Recognition of an Stc1 domain protein by a nanobody

An acidic protein surface poses a problem of compensation. Carboxylates are well solvated, and a partner that covers them must replace the lost water with hydrogen bonds or positive charge while also fitting the nonpolar groups nearby. The site considered here, on an Stc1 domain-containing protein from Dikarya, mixed glutamate and aspartate with aromatic and aliphatic side chains across strands, loops and helix. All structures and effects described came from structure prediction, and real binding may differ.

The target sequence was: MADTAVAPVTSIELHEAMVCAEHREEICDMCNVDYRQENDEFFGFTPADRTALTIPALGGLKDGVWSCKKHTNTECTQCFNWKKQLNKLHKEAKKAGK

The starting binder, a 113-residue nanobody, was: EVQLVESGGGVVQPGGSLRLSCVASRIPSRPYPRAWYRQTPGNQRDWLATISGRGTTYYADSVKGRFTVSRDNAKNTVYLQMNSLRPEDTALYYCRDFRYNYWGQGTLVTVSS

The predicted pose of the binder on its target:
Amino acid sequence: MADTAVAPVTSIELHEAMVCAEHREEICDMCNVDYRQENDEFFGFTPADRTALTIPALGGLKDGVWSCKKHTNTECTQCFNWKKQLNKLHKEAKKAGK
Amino acid sequence: EVQLVESGGGVVQPGGSLRLSCVASRIPSRPYPRAWYRQTPGNQRDWLATISGRGTTYYADSVKGRFTVSRDNAKNTVYLQMNSLRPEDTALYYCRDFRYNYWGQGTLVTVSS
Repeated sequence: MADTAVAPVTSIELHEAMVCAEHREEICDMCNVDYRQENDEFFGFTPADRTALTIPALGGLKDGVWSCKKHTNTECTQCFNWKKQLNKLHKEAKKAGK
Repeated sequence: EVQLVESGGGVVQPGGSLRLSCVASRIPSRPYPRAWYRQTPGNQRDWLATISGRGTTYYADSVKGRFTVSRDNAKNTVYLQMNSLRPEDTALYYCRDFRYNYWGQGTLVTVSS
């Protein structure tokens, strides 16, 4: 088998939103990453210079899917409603001329 | 109404292979995670594998290296390729979709010499 080293995980998926693995931020200065374009494209938005998604506190990983800490729920539509946040953030960016 | 249908189960000899399919009746605006489970009589369902909407895969230790989950978003279908099957893999296999939190009816896999 080819010699494959396990690279450090730099990002994780939180209900398909990409964030840095270490700090769980969509935009992370410490990790020098910005996932806004990747997330906009996945959720059906034209990429914009919007502010970052608000990431809820996480409970744990179950069956490959993260739960929210507040509700301990892997199917939580309140904490992981990315499209609702993105609609709001994109409207705000448009009003700001971005 | 969204329905999940598993298929591809059957009787196979030890060491054999099967490919299971999980198709949903409606294509959502974007793909969501889907997972495979299996159940034997008198036991809880065991998680086997999950594939995210972006295609990232996760496996239970018991099947890692033998089973591969994949998806075809155009067909709204998720597959489970099962290789090197063993008698202990005999079970009813279920598919779950995380958008609707639905379970399918299951497809039976029997591994018998």

Numbering is sequential along each chain and follows no antibody scheme. Each candidate was made from, and compared with, the best design so far, called the template. Mutations always refer to the binder.

The first candidate carried F98Y in CDR3, where Phe98 rested against the target's Val65. Binding-wise, the variant was predicted to be severely impaired. It could not be placed reliably on the target. The added hydroxyl may have lacked room or a polar partner beside the valine.

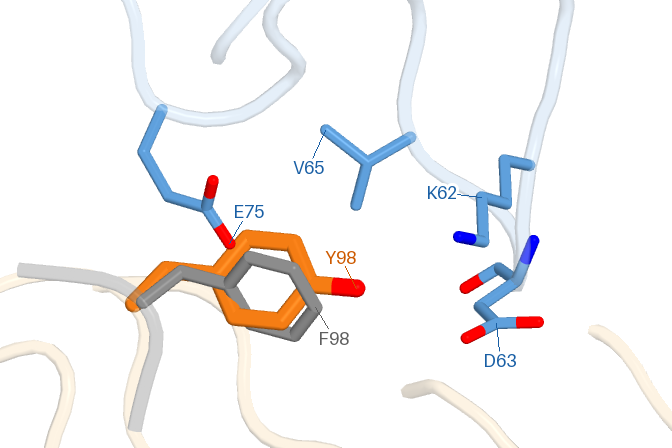
F98Y laid onto the template's pose near Lys62, Asp63, Val65 and Glu75, with the old side chain gray, the new one orange and target residues blue. The close-ups each come from a single predicted structure, whose polar contacts are dashed; the description keeps to bonds found in a majority of the models.

The next combined R30S in CDR1 with R96N and N101H in CDR3. Arg30 formed a salt bridge with the target's Glu16 and touched its Phe42 and Phe43, while Arg96 paired with, and Asn101 lay against, its Glu75. Once these mutations were made, the binder was expected to grip more loosely than the template. Its position became uncertain. Removing two salt bridges together may have been costly, but no single mutation could be blamed.

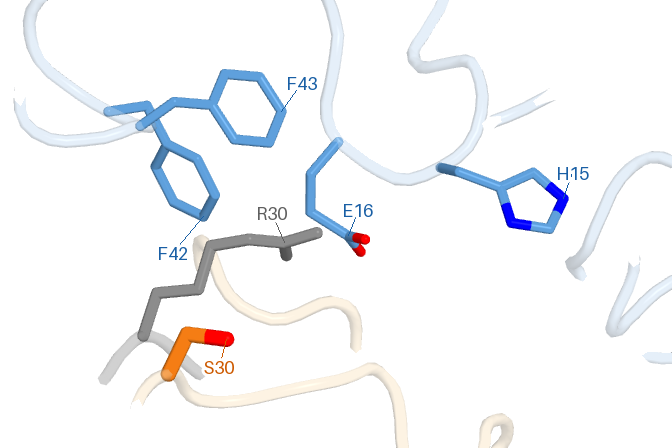
R30S laid onto the template's pose near target residues His15, Glu16, Phe42 and Phe43.

P31S replaced a CDR1 proline that leaned on the target's helical Phe42. Upon this mutation, the complex was predicted to form much less readily. No dependable structure emerged to show why, although serine is more flexible than proline and may have left this particular loop less well organized.

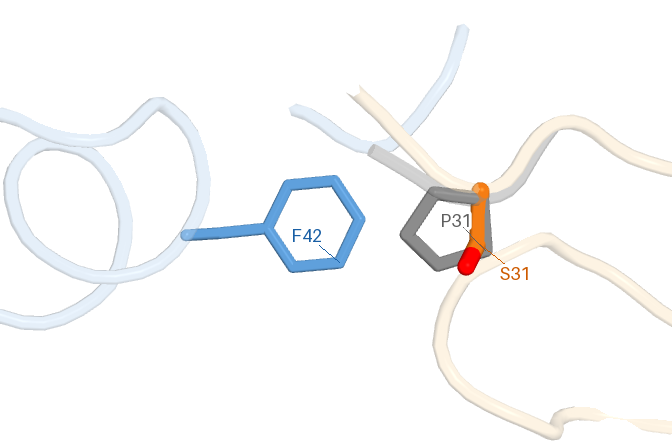
P31S laid onto the template's pose beside the target's Phe42.

P31Q was then joined with T50N and R54Q in CDR2. Besides the proline contact, this affected a hydrogen bond from Thr50 to the backbone of the target's Asp63, and the many contacts of Arg54, which touched the target's Glu13, Glu16, Met18 and Phe42 and hydrogen bonded to its Asn39 and Glu16 backbone. Modelled binding was impaired. The variant had no settled orientation, and the three effects could not be separated.

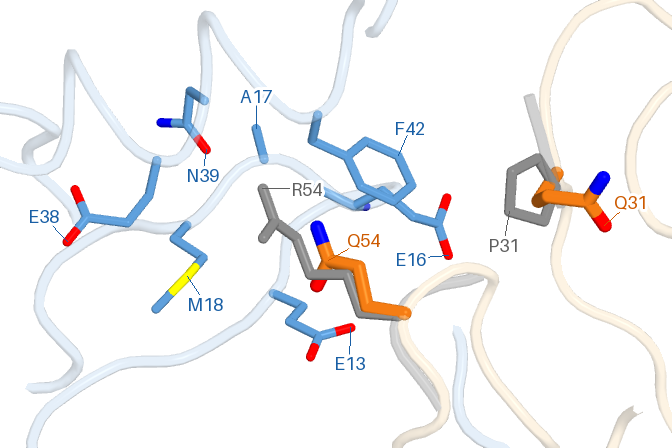
R54Q and P31Q laid onto the template's pose near target residues Glu13, Glu16, Met18, Asn39 and Phe42.

R30T by itself replaced the arginine that paired with the target's Glu16 and touched its Phe42 and Phe43. The binder was expected to grip more tightly, and this candidate became the template. Thr30 kept both aromatic contacts, and it and the neighboring Ser29 hydrogen bonded to the target's Lys83. Arg96 gained a salt bridge to the target's Asp63. A neutral side chain probably let the loop approach a lysine that arginine would repel.

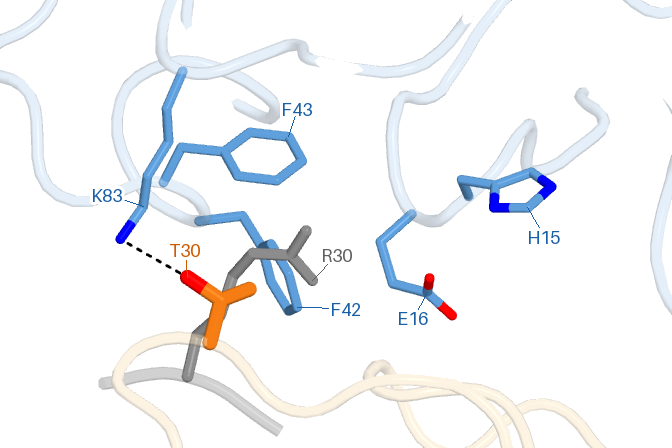
R30T with target residues His15, Glu16, Phe42, Phe43 and Lys83.

G53K put a side chain on a CDR2 glycine whose backbone had bonded to the target's Glu16 in the starting model. Upon G53K, the complex was predicted to form far less readily. The binding geometry was left in doubt. Lysine's charge suited the nearby glutamates, but the loop may have needed glycine's small size or backbone freedom.

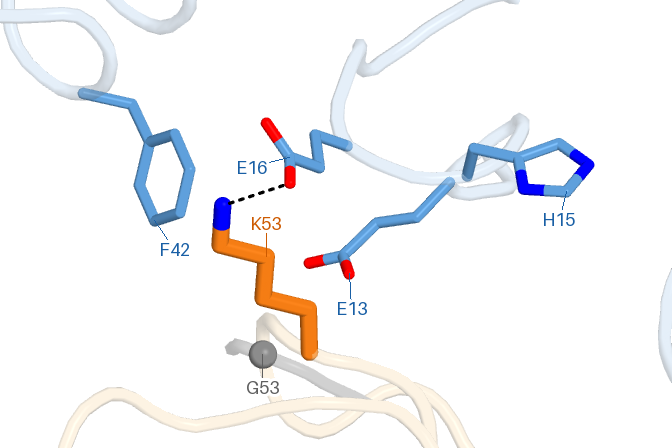
G53K with target residues Glu13, His15, Glu16 and Phe42.

S52D altered a CDR2 serine that hydrogen bonded to the target's Glu13. In computed binding, the variant was greatly impaired. No credible arrangement was found, plausibly because a hydrogen bond donor had given way to a carboxylate facing another carboxylate.

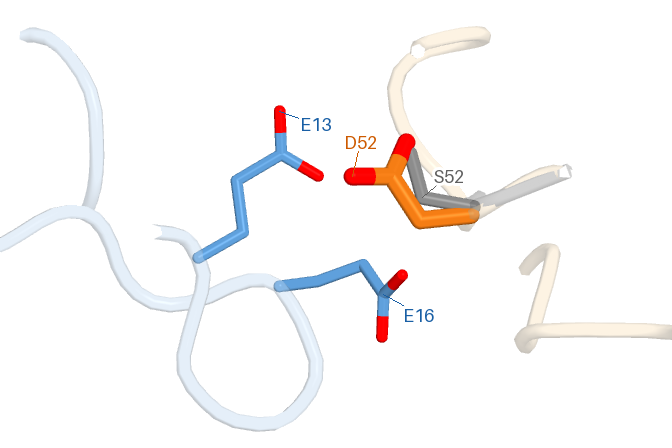
S52D laid onto the template's pose near the target's Glu13 and Glu16.

Another candidate combined S52Q, G55R and F98I. Ser52 bonded to the target's Glu13, Gly55 in CDR2 had no lasting contact, and Phe98 touched the target's Val65. With these mutations, the binder was expected to hold the target more tightly, and all three passed into the template.

The binder shifted on the site. Gln52 lay along the target's Glu13 and bonded to its Gly64 backbone, and Ile98 kept the valine contact. Arg55 reached the target's Ser11 and Met18 and formed a salt bridge with its Glu38. The backbones of binder residues 53 to 55 all bonded to Glu13. In CDR1, Tyr32 replaced Pro33 against the target's Glu16, while Ser29 lost its Lys83 bond and Thr30 its Phe43 contact. Fuller pairing of the target's carboxylates was a likely benefit, though the credit belonged to the set.

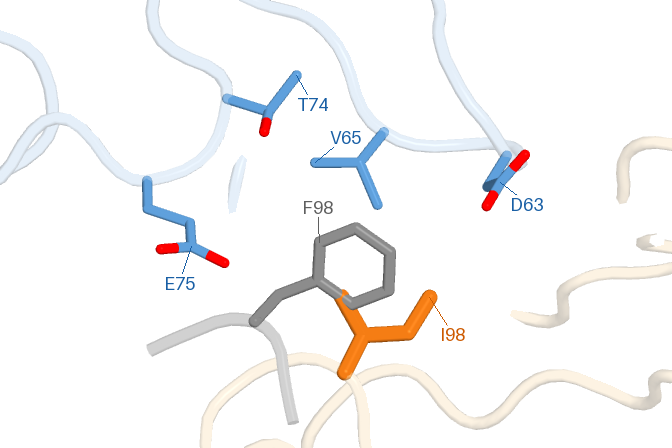
F98I with target residues Asp63, Val65, Thr74 and Glu75.

R54G removed a side chain that now formed salt bridges with the target's Glu13 and Glu38, touched its Met18 and Phe42, and bonded to its Asn39 and Glu16 backbone. The complex was predicted to form much less readily. The binder could no longer be located with confidence, presumably because both the charge and the nonpolar stem of arginine were gone.

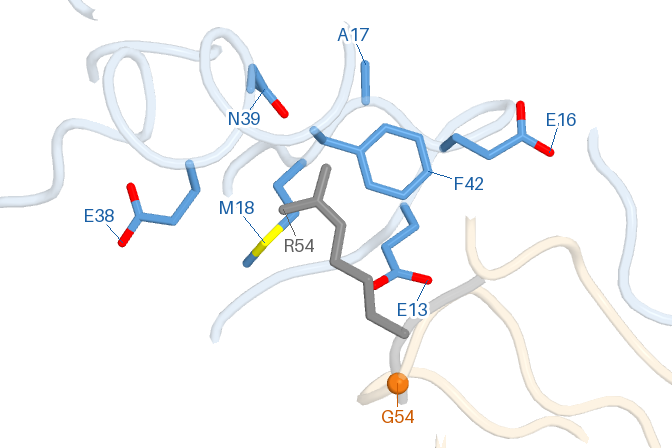
R54G with target residues Glu13, Glu16, Met18, Glu38, Asn39 and Phe42.

R54Y put an aromatic ring into the same network. Binding-wise, this variant was predicted to be heavily impaired. Tyr54 kept the backbone bond to the target's Glu13 and touched Glu13 and Met18, but made neither salt bridge and none of arginine's other hydrogen bonds. Arg55 also lost its pairing with the target's Glu38, while Tyr32 gained contact with its Phe42. Bulk apparently could not substitute for a charged group with several donors.

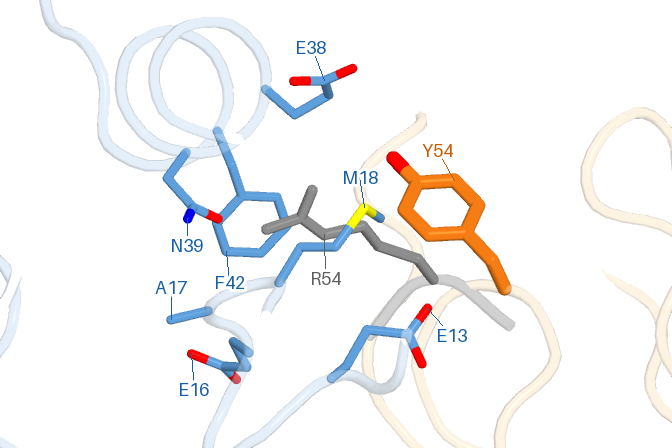
R54Y with target residues Glu13, Glu16, Met18, Glu38, Asn39 and Phe42.

T56R changed a CDR2 threonine that touched the target's Ile12 and made several hydrogen bonds with its Glu13, involving both backbone and side chain. Once it was made, the binder was expected to grip far more loosely. The model offered no trustworthy complex. A long side chain probably could not reproduce threonine's close fit against this strand.

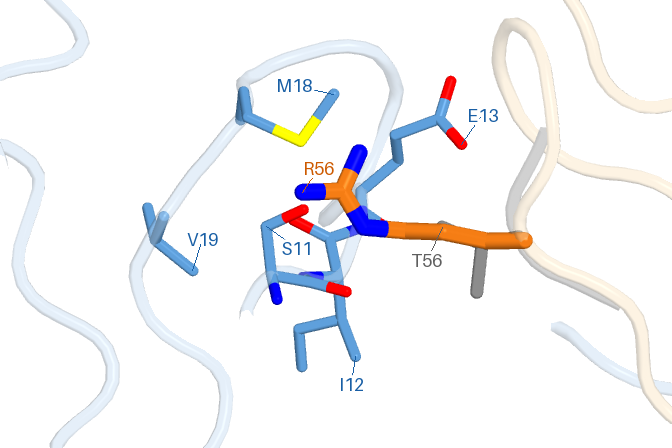
T56R laid onto the template's pose near target residues Ser11, Ile12, Glu13 and Met18.

Y58R replaced a CDR2 tyrosine that lay on the target's Leu61 and Gly64 and hydrogen bonded to its Trp66. The complex was predicted to form far less readily. Its geometry was unresolved, but a flexible cation seemed a poor replacement for a flat ring on this largely nonpolar patch.

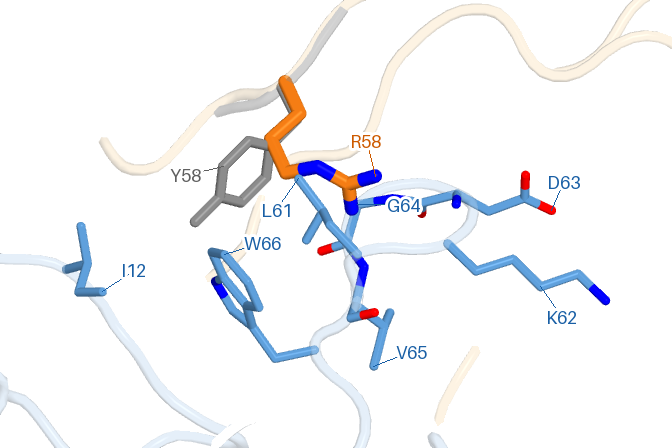
Y58R laid onto the template's pose near target residues Leu61, Gly64 and Trp66.

Y58F took only the hydroxyl from that tyrosine. Modelled binding was impaired, though less than with arginine. Phe58 touched the target's Leu61, Gly64 and Trp66 without the hydrogen bond. Elsewhere, Trp47 gained contact with the target's Gly64 and Gln52 bonded to its His15 backbone, while Gly53 and Arg54 each lost a contact with its Glu13. The comparison suggested that both ring and hydroxyl contributed.

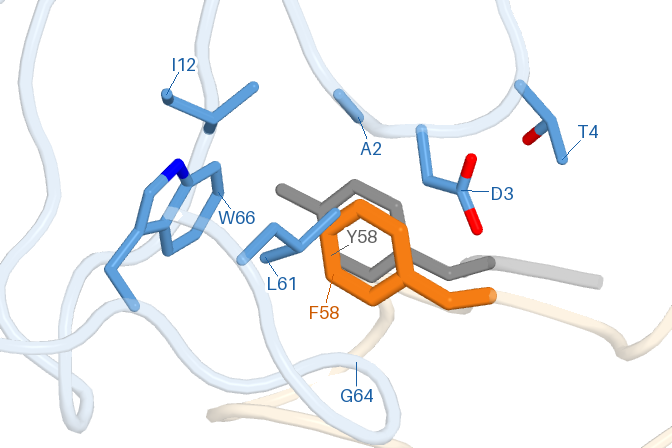
Y58F with target residues Ile12, Leu61, Gly64 and Trp66.

Y32D exchanged the CDR1 ring that lay against the target's Glu16 for a carboxylate. The binder was expected to grip about as tightly as the template, which was retained. Asp32 only grazed the glutamate, but Pro33 moved against it, and Thr30 recovered the target's Phe43 and Lys83. These adjustments may have offset the lost contact.

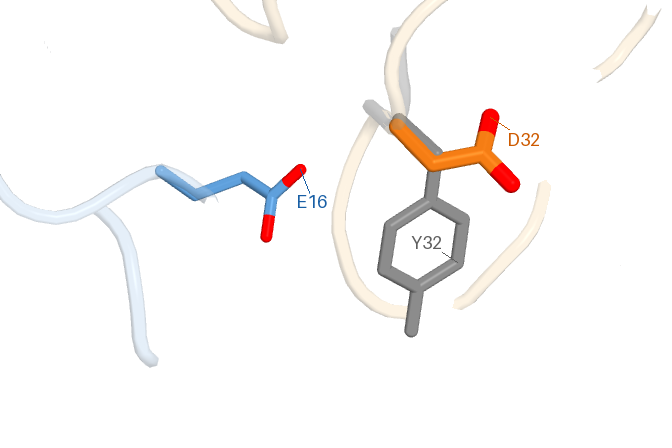
Y32D beside the target's Glu16.

R99K altered a CDR3 arginine that only brushed the target's Glu16. Upon R99K, the complex was predicted to form about as readily, and the template stood. Lys99 made no persistent contact, consistent with a peripheral position where either cation would serve.

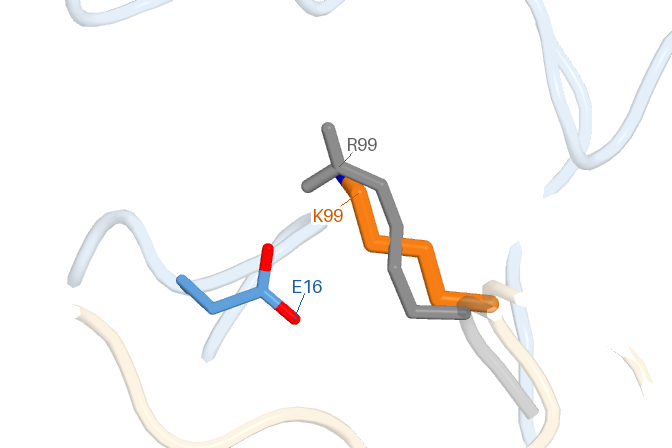
R99K beside the target's Glu16.

Q52D replaced the glutamine that lay along the target's Glu13 and bonded to its Gly64 backbone. In predicted binding, the variant was severely impaired. No reliable placement resulted. Aspartate had now fared badly here in two templates, strengthening the case for repulsion by Glu13.

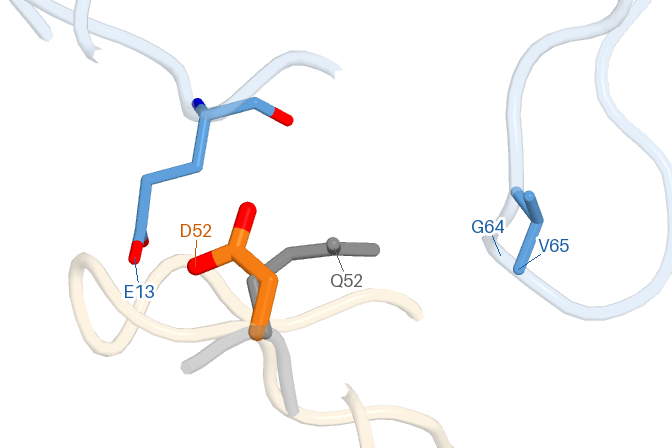
Q52D laid onto the template's pose near target residues Glu13, Gly64 and Val65.

T56K revisited the threonine held against the target's Ile12 and Glu13. With lysine there, the binder was expected to grip much more loosely. Its orientation was uncertain, as with arginine, suggesting that positive charge could not make up for the short side chain and its hydroxyl.

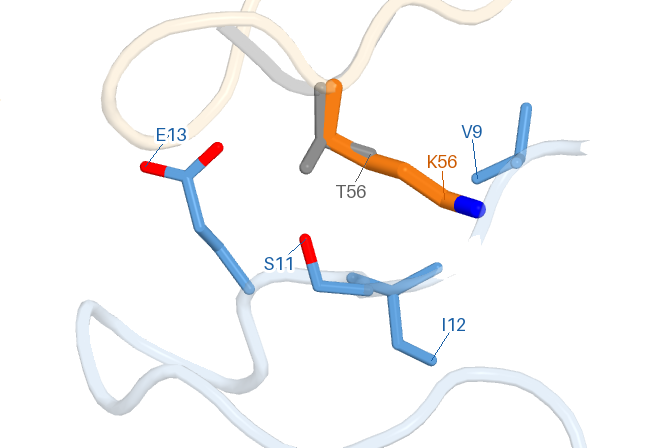
T56K laid onto the template's pose near target residues Val9, Ser11, Ile12 and Glu13.

P33N, R54I and Y58S were made together. Pro33 in CDR1 scarcely reached the target's Glu16, Arg54 bridged its Glu13 and Glu38, and Tyr58 covered its Leu61 and Gly64. The complex was predicted to form far less readily. It lacked a well-defined structure. The result agreed with the single mutations at positions 54 and 58, but said little about P33N.

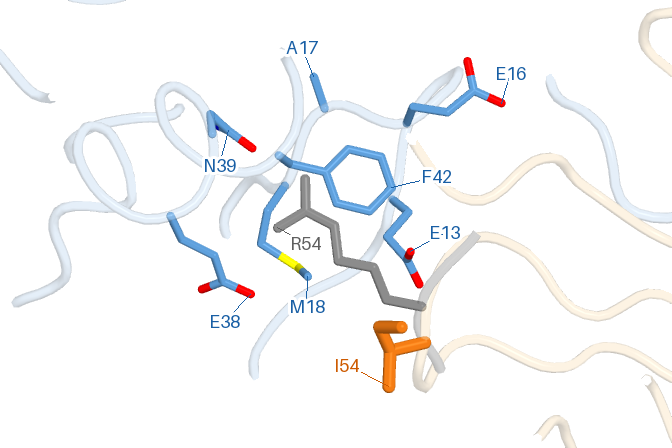
R54I laid onto the template's pose near target residues Glu13, Met18, Glu38, Asn39 and Phe42.

P31S was tried again, now alongside R30T, S52Q, G55R and F98I, with Pro31 still against the target's Phe42. Binding-wise, the variant was predicted to be greatly improved, and it became the template. Ser31 kept the phenylalanine contact. Pro33 met the target's His15, Gln52 bonded to the His15 backbone, and Trp47 reached its Gly64. Thr30 left the target's Phe42, Gly53 lost its bond to Glu13, and Arg54 drew away from Glu38.

These exchanges did not fully explain the gain, since several had also accompanied Y58F. A freer CDR1 may have suited the shifted binder. The same mutation had been very damaging in the starting design, so its predicted value depended on the surrounding sequence.

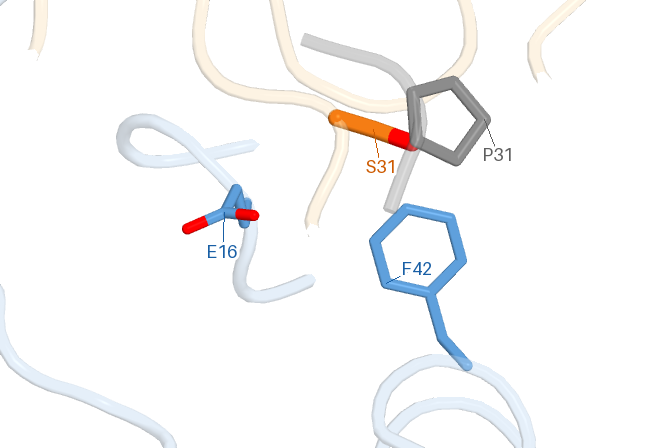
P31S with the target's Glu16 and Phe42.

This candidate, carrying R30T, P31S, S52Q, G55R and F98I, was the best overall, with a confidently modelled interface and far better predicted binding than the starting design.

Its sequence was: EVQLVESGGGVVQPGGSLRLSCVASRIPSTSYPRAWYRQTPGNQRDWLATIQGRRTTYYADSVKGRFTVSRDNAKNTVYLQMNSLRPEDTALYYCRDIRYNYWGQGTLVTVSS

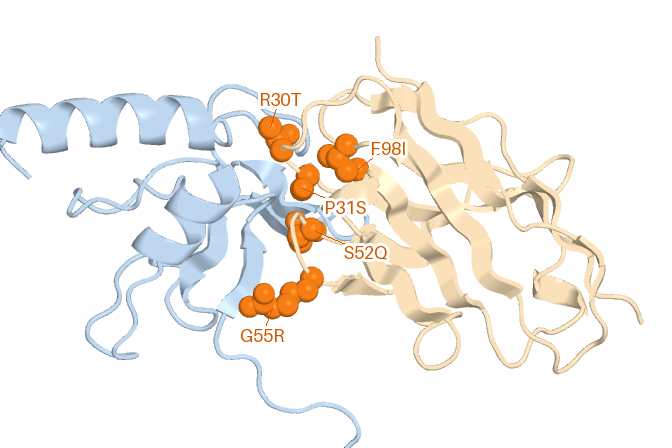
The final complex, with the target pale blue, the binder pale orange and side chains that differ from the start shown as orange spheres.

The predictions favored a binder whose CDR2 surrounded the target's Glu13 with hydrogen bond donors. They called for glycine at 53, arginine at 54 to combine charge with nonpolar contact, threonine at 56 against the strand, and tyrosine at 58 to cover the target's Leu61 and Gly64 and bond to its Trp66. Neutral polar Gln52, Arg55 paired with the target's Glu38, and nonpolar Ile98 on its Val65 were favored as a group. The binder's Tyr37, Trp47 and Thr50 held the target's Asp63, and Arg96 paired with its Glu75, although none was tested alone.

In CDR1, the predictions preferred threonine to arginine at 30, and serine at 31 only in the remodelled interface. Positions 32 and 99 tolerated the substitutions tried. The changes to avoid were aspartate at 52, tyrosine at 98, loss of Arg54 or Tyr58, and long cations at 53 or 56. Even on this acidic surface, positive charge appeared useful only where it could reach a carboxylate without displacing a close fit.